Designing a nanobody against YtxJ

The starting design is a 118-residue nanobody that sits against an acidic helix of its target, the bacillithiol system redox-active protein YtxJ from Crocinitomicaceae. All structures and binding effects described here are computed estimates, untested by experiment.

Target sequence: MGLFSSKKNTNSNVNWIPLNSIEQLNELTEFSKEKPVVIFKHSTRCSISTMSKSRLDSNWVGTDEDAVMVYLDLIKYRDLSTQIASDFNIMHESPQILVIKNGVCTYSATHGNIDAKLVKAAL

Starting nanobody: QVQLVESGGGLVQAGGSLRLSCAASGSTFPFRFMGWYRQAPGKQRDFLAVIFLTGLQIYADSVKGRFTISRDNAKNTAYLQMNSLKVEDTAVYYCAAKEPGPRPPKYWGQGTQVTVSS

Predicted complex (target, then binder):
């Protein structure tokens, strides 16, 4: 993954917003009518999940104007993961990324299928 | 009938600060979110910031670190503190809000002019 400069290729950091309550999930779901909301569900105790997040961070080419980037800690907030599965009728996976537009999930991917370009294209 | 009225606009030198206010009346209080947008002449209206009841705040990249949104639910008012202003911040600034409930309408204010001179 290296380039010409060792690590300043990460000038475009993803501005992750932590999701930590059901009330915030409801607010973000409604806001998805204004701008796409991307929810990345991450298990901090899983190397596959950690690698997936690192690849997403490194390869993300969108901006805050394209989507709200939201992070869910699955170890801390199991109830939120259950609520997401119910709200969007999507089977829970870890790691998992969801694109929410107009209050519904329009794209999702799991595990090794999580790809920054595909997520960006789904906005 | 819901009305949003912006105030606090005006002329300011680059590097200066302004605080905008958006006072709401006739609403089912509190609003689910209150937000700020701007429109420069000949441009589309751009999102700047939104604040939710939970205190969650979302900012556009162009203003992050310089602008701060806040709300006072007792006064049914939102604020936009604008620091380190640049000439490119010159625009009409609009407040927007949504009431709680299913399918709430989005309300807009009339706008307030902000002009940043070099």
């Amino acid at each position: 993954m290296g380039l010409f400069s060792s690590k300043k290729n990460t000038n475009s950091n993803v501005n992750w917003i932590p999701l930590n309550s059901i009330e915030q999930l409801n607010e973000l779901t409604e806001f998805s009518k204004e701008k796409p909301v991307v929810i990345f569900k991450h298990s901090t105790r899983c190397s596959i999940s950690t690698m997936s997040k690192s690849r997403l961070d490194s390869n993300w080419v969108g901006t805050d104007e394209d989507a709200v980037m939201v992070y869910l800690d699955l170890i801390k907030y199991r109830d939120l993961s259950t609520q997401i599965a119910s709200d969007f009728n999507i089977m829970h996976e870890s790691p998992q990324i969801l694109v929410i537009k107009n209050g519904v999930c329009t794209y999702s991917a799991t595990h090794g299928n999580i790809d920054a370009k595909l997520v960006k294209a789904a906005l | 009938q819901v009305q949003l009225v912006e105030s606090g606009g005006g002329l300011v030198q680059a590097g200066g600060s302004l605080r905008l206010s958006c006072a709401a009346s006739g609403s089912t209080f509190p609003f689910r979110f209150m937000g700020w947008y701007r429109q420069a002449p000949g441009k589309q209206r751009d999102f700047l910031a939104v604040i939710f009841l939970t205190g969650l705040q979302i900012y556009a990249d162009s203003v992050k670190g310089r602008f701060t949104i806040s709300r006072d639910n007792a006064k049914n008012t939102a604020y936009l503190q604008m620091n380190s202003l640049k000439v490119e911040d010159t625009a009409v600034y609009y407040c927007a809000a949504k009431e709680p409930g299913p399918r709430p309408p989005k309300y807009w204010g009339q706008g307030t002019q902000v002009t940043v001179s070099s």

Numbering is sequential along each chain rather than by an antibody scheme, and residues belong to the binder unless marked as the target's. CDR2 supplies most of the interface. V50, F52 and I58, with framework F47, gather around target F31, while L56 rests on target L28 and positions 53 and 54 hydrogen-bond to target E27. In CDR3, K98 and K106 form salt bridges with target E30 and E34, respectively. This design is the first lead.

The first variant combines T28D and T54S. T28 has no stable contact, whereas T54 lies against target E23, Q24 and E27. According to the prediction, the pair leaves the binder about as good at holding the target, and the lead is unchanged. S54 gives up the packing but keeps the hydrogen bonds to target E27, suggesting that threonine's methyl group is dispensable.

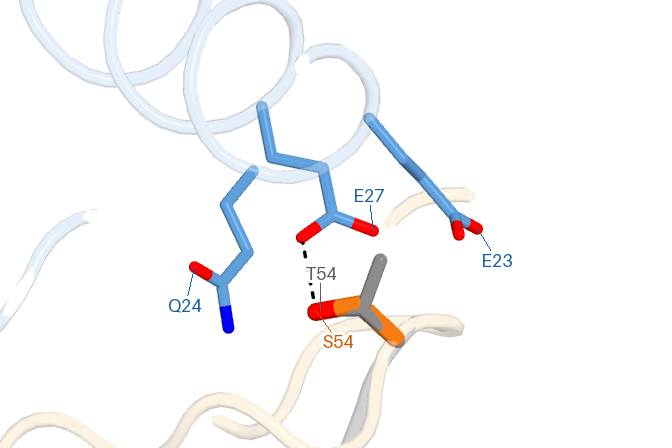
T54S beside target E23, Q24 and E27, with the old side chain gray, the new one orange and target residues blue. The close-ups each come from a single predicted structure, whose polar contacts are dashed; a bond that most other predictions lack is treated as absent in the text.

The next variant carries F33R, F52Y and I58L. F33 has no regular partner, F52 lies against target E27 and F31, and I58 against target F31 and V68. As modelled, it underperforms the current lead. R33 gains a salt bridge to target E34 and L58 keeps isoleucine's partners, but Y52 trades target F31 for a hydrogen bond to target E30. The lost aromatic packing may contribute, though the three effects cannot be separated.

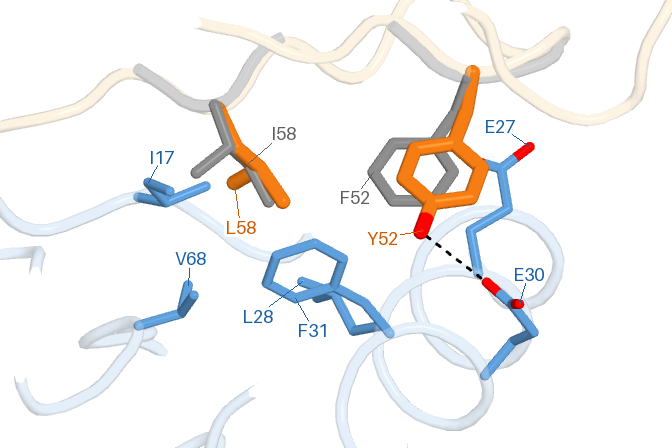
I58L and F52Y with target I17, E27, L28, E30, F31 and V68.

T54N and K98L together alter a hydrogen-bond partner of target E27 and the lysine paired with target E30. Binding is expected to decrease sharply relative to the current lead. No reliable bound arrangement emerges, so new contacts cannot be read. Leucine cannot form a salt bridge, and asparagine may fit poorly where a short hydroxyl side chain serves.

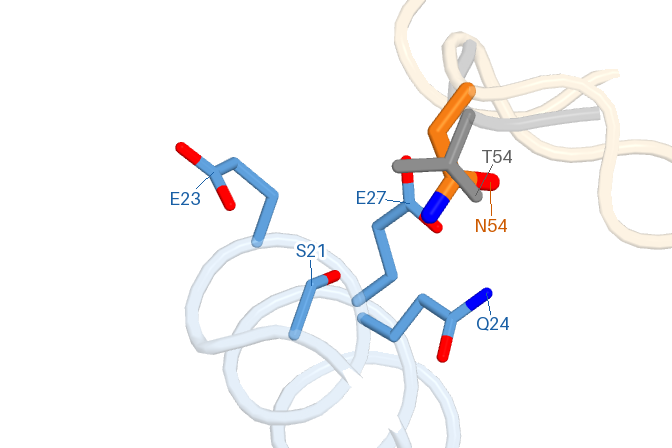
T54N, laid onto the earlier design's pose, with target S21, E23, Q24 and E27.

L53S and K106Y replace a leucine with a backbone hydrogen bond to target E27 and the lysine paired with target E34. Set against the current lead, this variant is predicted to be a much weaker binder. Its placement is uncertain. Removing a positive charge beside an acidic helix is a plausible cost, although serine might also unsettle CDR2.

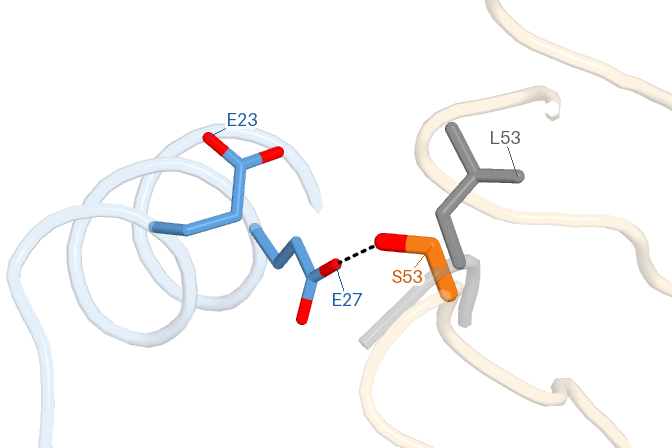
L53S with target E23 and E27.

Another variant joins F33R, T54S and P100S. Of the old residues, only T54 steadily touches the target, at E23, Q24 and E27. Against the current lead, it likely wins on computed binding, and all three replacements are carried forward. R33 forms a salt bridge with target E34, S54 retains target E23 and the bonds to target E27, and S100 has no lasting contact. Since T54S earlier belonged to a neutral pair, the added charge pairing is the likeliest explanation.

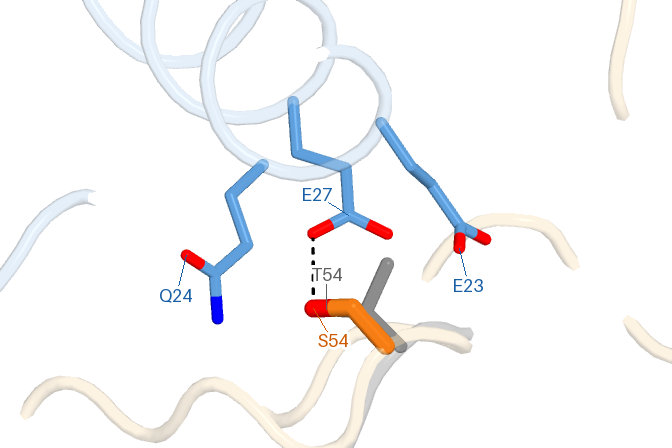
T54S with target E23, Q24 and E27.

F52S, L56Y and I58T change the side chains covering target E27, L28, F31 and V68. For this variant, the predicted strength of binding shrinks greatly, and the nanobody finds no convincing position. Serine and threonine probably cover the hydrophobic patch poorly, while tyrosine may crowd it.

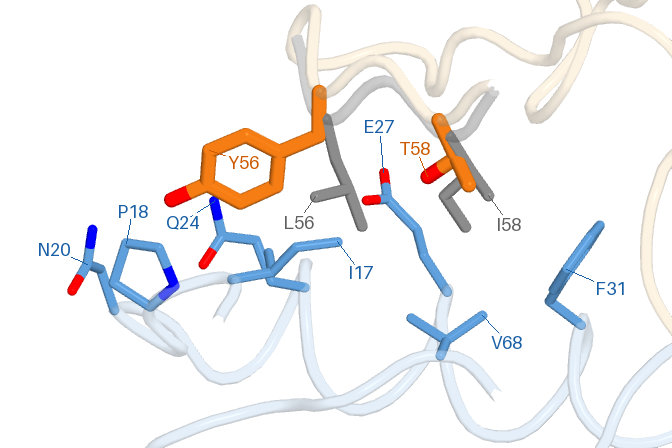
L56Y and I58T, laid onto the earlier design's pose, with target I17, P18, N20, Q24, E27, F31 and V68.

R33L, S54A and I58V act on the salt bridge to target E34, the hydrogen bonding to target E27 and the packing against target F31 and V68. According to the prediction, they make the binder far worse at holding the target. The complex is too uncertain to inspect, but losing a charge, a hydroxyl and a methyl group could weaken all three sites at once.

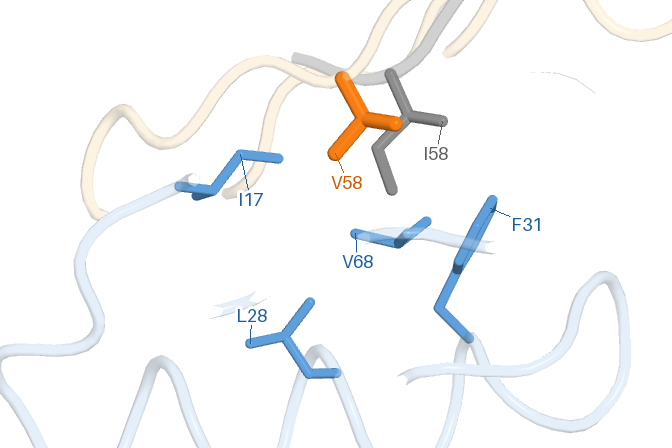
I58V with target I17, L28, F31 and V68.

Next come L53W, L56H and P104H. In the current lead, L53 only grazes target E23 and E27, L56 rests on target L28, and P104 brushes target E30. The modelled variant underperforms the lead by a wide margin and has no well-defined binding geometry. Tryptophan's bulk, histidine's polarity beside a leucine, or a loosened CDR3 could each be responsible.

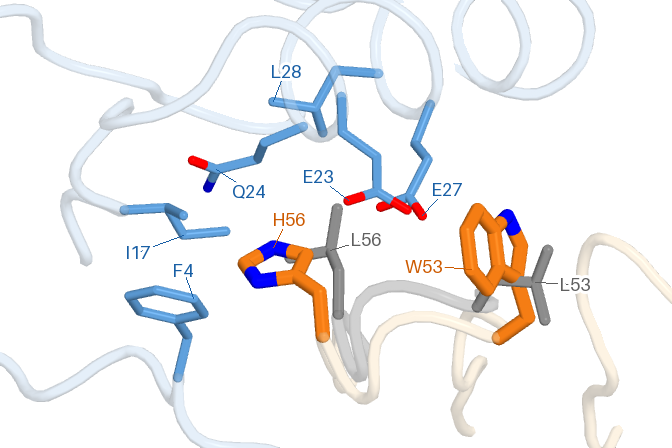
L56H and L53W with target F4, I17, E23, Q24, E27 and L28.

L53N, S54T and Q57L change the two residues beside target E23 and E27 and a glutamine that skims target I17. Binding is expected to fall well below that of the current lead, with no dependable contacts to examine. The starting design accommodates T54, so suspicion falls on the other two replacements.

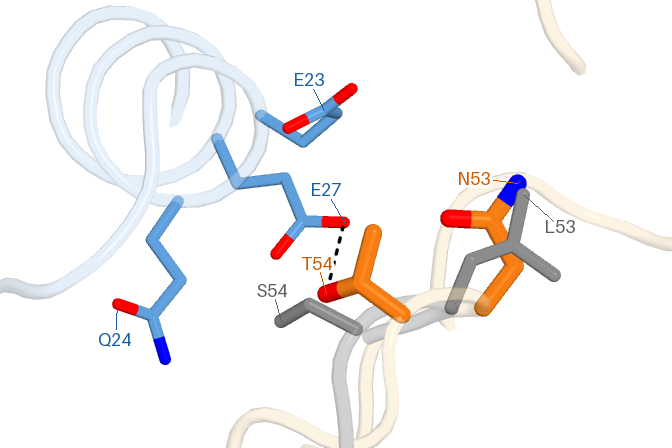
S54T and L53N with target E23, Q24 and E27.

R33E and I58L reverse the charge facing target E34 and reshape the side chain on target F31 and V68. Set against the current lead, this variant is a weaker binder in the prediction. L58 keeps both partners, whereas E33 loses the salt bridge and merely grazes target F31. Charge reversal is the likelier cause, although both variants containing I58L fare worse.

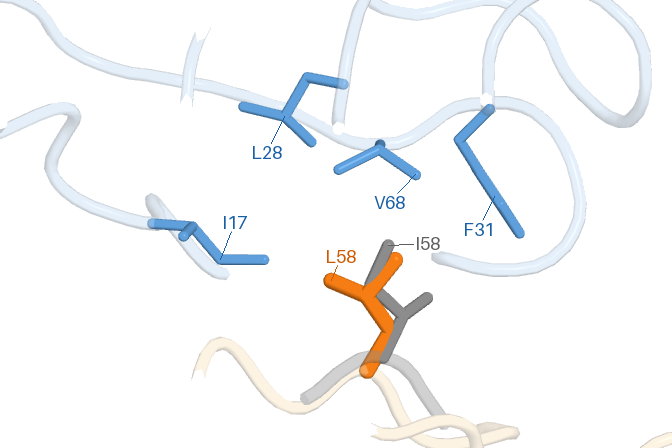
I58L with target I17, L28, F31 and V68.

R32E and F52Y replace an arginine in light contact with target E30 and the ring lying on target E27 and F31. The pair likely wins on modelled binding and becomes part of the current lead. Y52 hydrogen-bonds to target E30 and to the backbone of target E27 and F31. R33 now also reaches target E30 and Y37 meets target E34, while I58 leaves target V68. These gains may outweigh the repulsion between E32 and target E27. F52Y earlier appeared in a losing variant, so its value may depend on its neighbors.

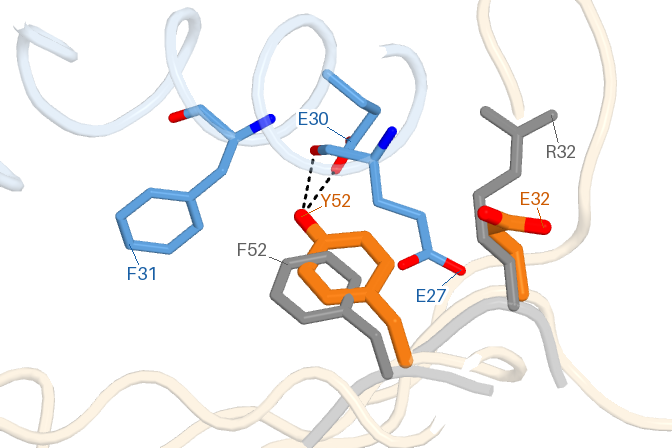
F52Y and R32E with target E27, E30 and F31.

T28I, Y52F and K98I change a noncontacting residue, that hydrogen-bonding tyrosine and the lysine paired with target E30. Predicted binding strength shrinks markedly. F52 settles against target E27 and F31, and I28 makes no stable contact. I98 only brushes target E34, and R33 also loses its bridge to target E30. Losing both bridges to that glutamate is a likely cause, consistent with the earlier variant containing K98L.

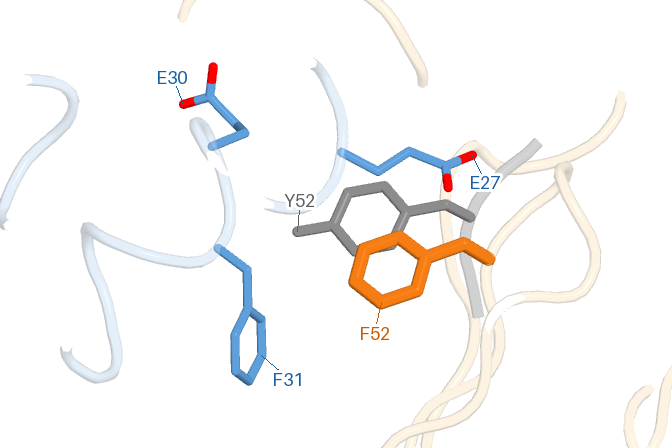
Y52F with target E27, E30 and F31.

F31I, Y52F and L56F involve the binder's own F31, which has no steady partner, the tyrosine bonded to the target helix, and the leucine on target L28. According to the prediction, they leave the binder much worse at holding the target, without a trustworthy bound structure. Earlier leads accommodate F52, so crowding at position 56 or a disturbed CDR1 seems more likely.

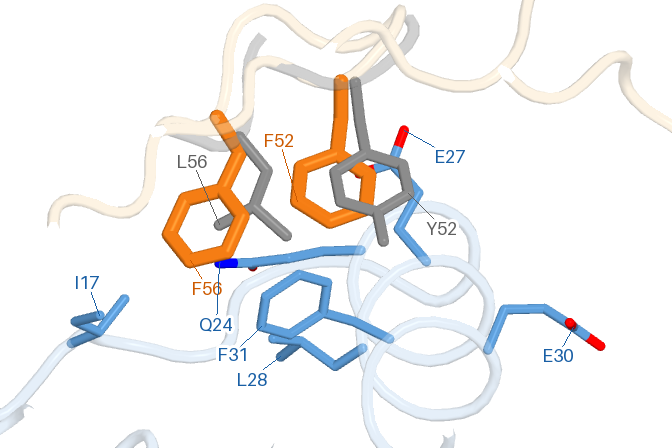
L56F and Y52F with target I17, Q24, E27, L28, E30 and F31.

R33Y and S54F put aromatic rings in place of the arginine bridging target E30 and E34 and the serine bonded to target E27. In the computed comparison, the variant badly underperforms the current lead and cannot be placed with confidence. Tyrosine lacks the positive charge, and phenylalanine is probably too large and nonpolar for the serine's site.

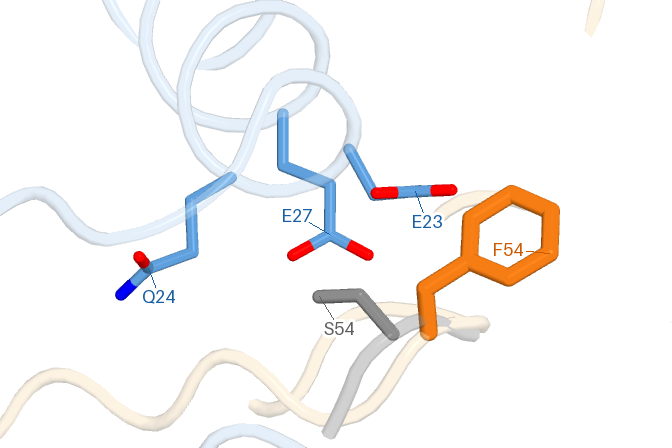
S54F with target E23, Q24 and E27.

Y52F, Y59K and P105E change the tyrosine bonded to target E27, E30 and F31, along with two residues lacking stable contacts. Binding is expected to increase relative to the current lead, and all three are kept. F52 and R33 both lie against target F31, I58 regains target V68, and D61 adds a backbone hydrogen bond to target D64. In exchange, R33 loses target E30, F47 leaves target F31, and Y37 no longer packs against target E34. K59 and E105 have no steady partners, and Y52F also occurs in two much poorer variants, so the contacts do not fully explain the gain.

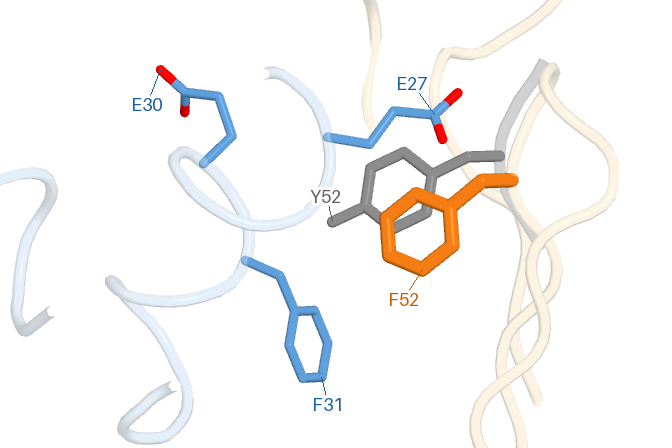
Y52F with target E27, E30 and F31.

This variant is the best overall, with a confidently modelled interface and far better predicted binding than the start. It carries R32E, F33R, T54S, Y59K, P100S and P105E, with position 52 back at phenylalanine.

Final nanobody: QVQLVESGGGLVQAGGSLRLSCAASGSTFPFERMGWYRQAPGKQRDFLAVIFLSGLQIKADSVKGRFTISRDNAKNTAYLQMNSLKVEDTAVYYCAAKESGPRPEKYWGQGTQVTVSS

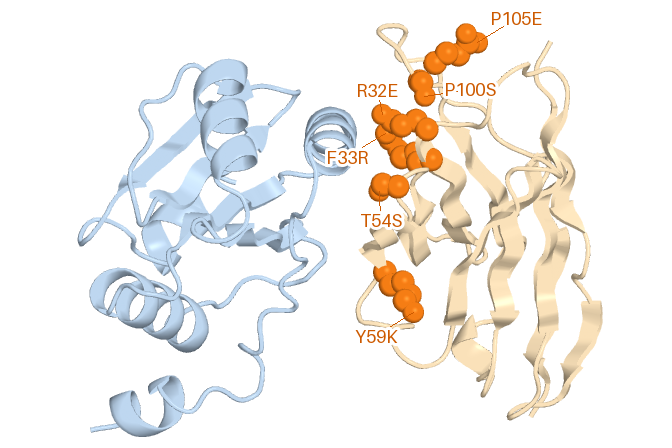
The whole final complex, with the target pale blue, the binder pale orange and side chains that differ from the start as orange spheres.

Against this target, the predictions favor a hydrophobic center bordered by partners for the helix's glutamates. V50, an aromatic ring at 52 and I58 cover target F31, while leucine at 56 covers target L28. Position 54 suits a small hydroxyl side chain, serine or threonine, for target E27, and positive charges at 33 and 106 meet target E34. L53 and K98 also seem worth keeping, since every variant replacing either fares far worse, although the final model lacks the K98 salt bridge. Charge placement appears to matter more than net charge, because two improved variants add a glutamate. The predictions disfavor removing the positive charges at 33, 98 and 106, putting bulky rings at 53, 54 or 56, and making the center small and polar, though each preference is inferred from replacements made in combination.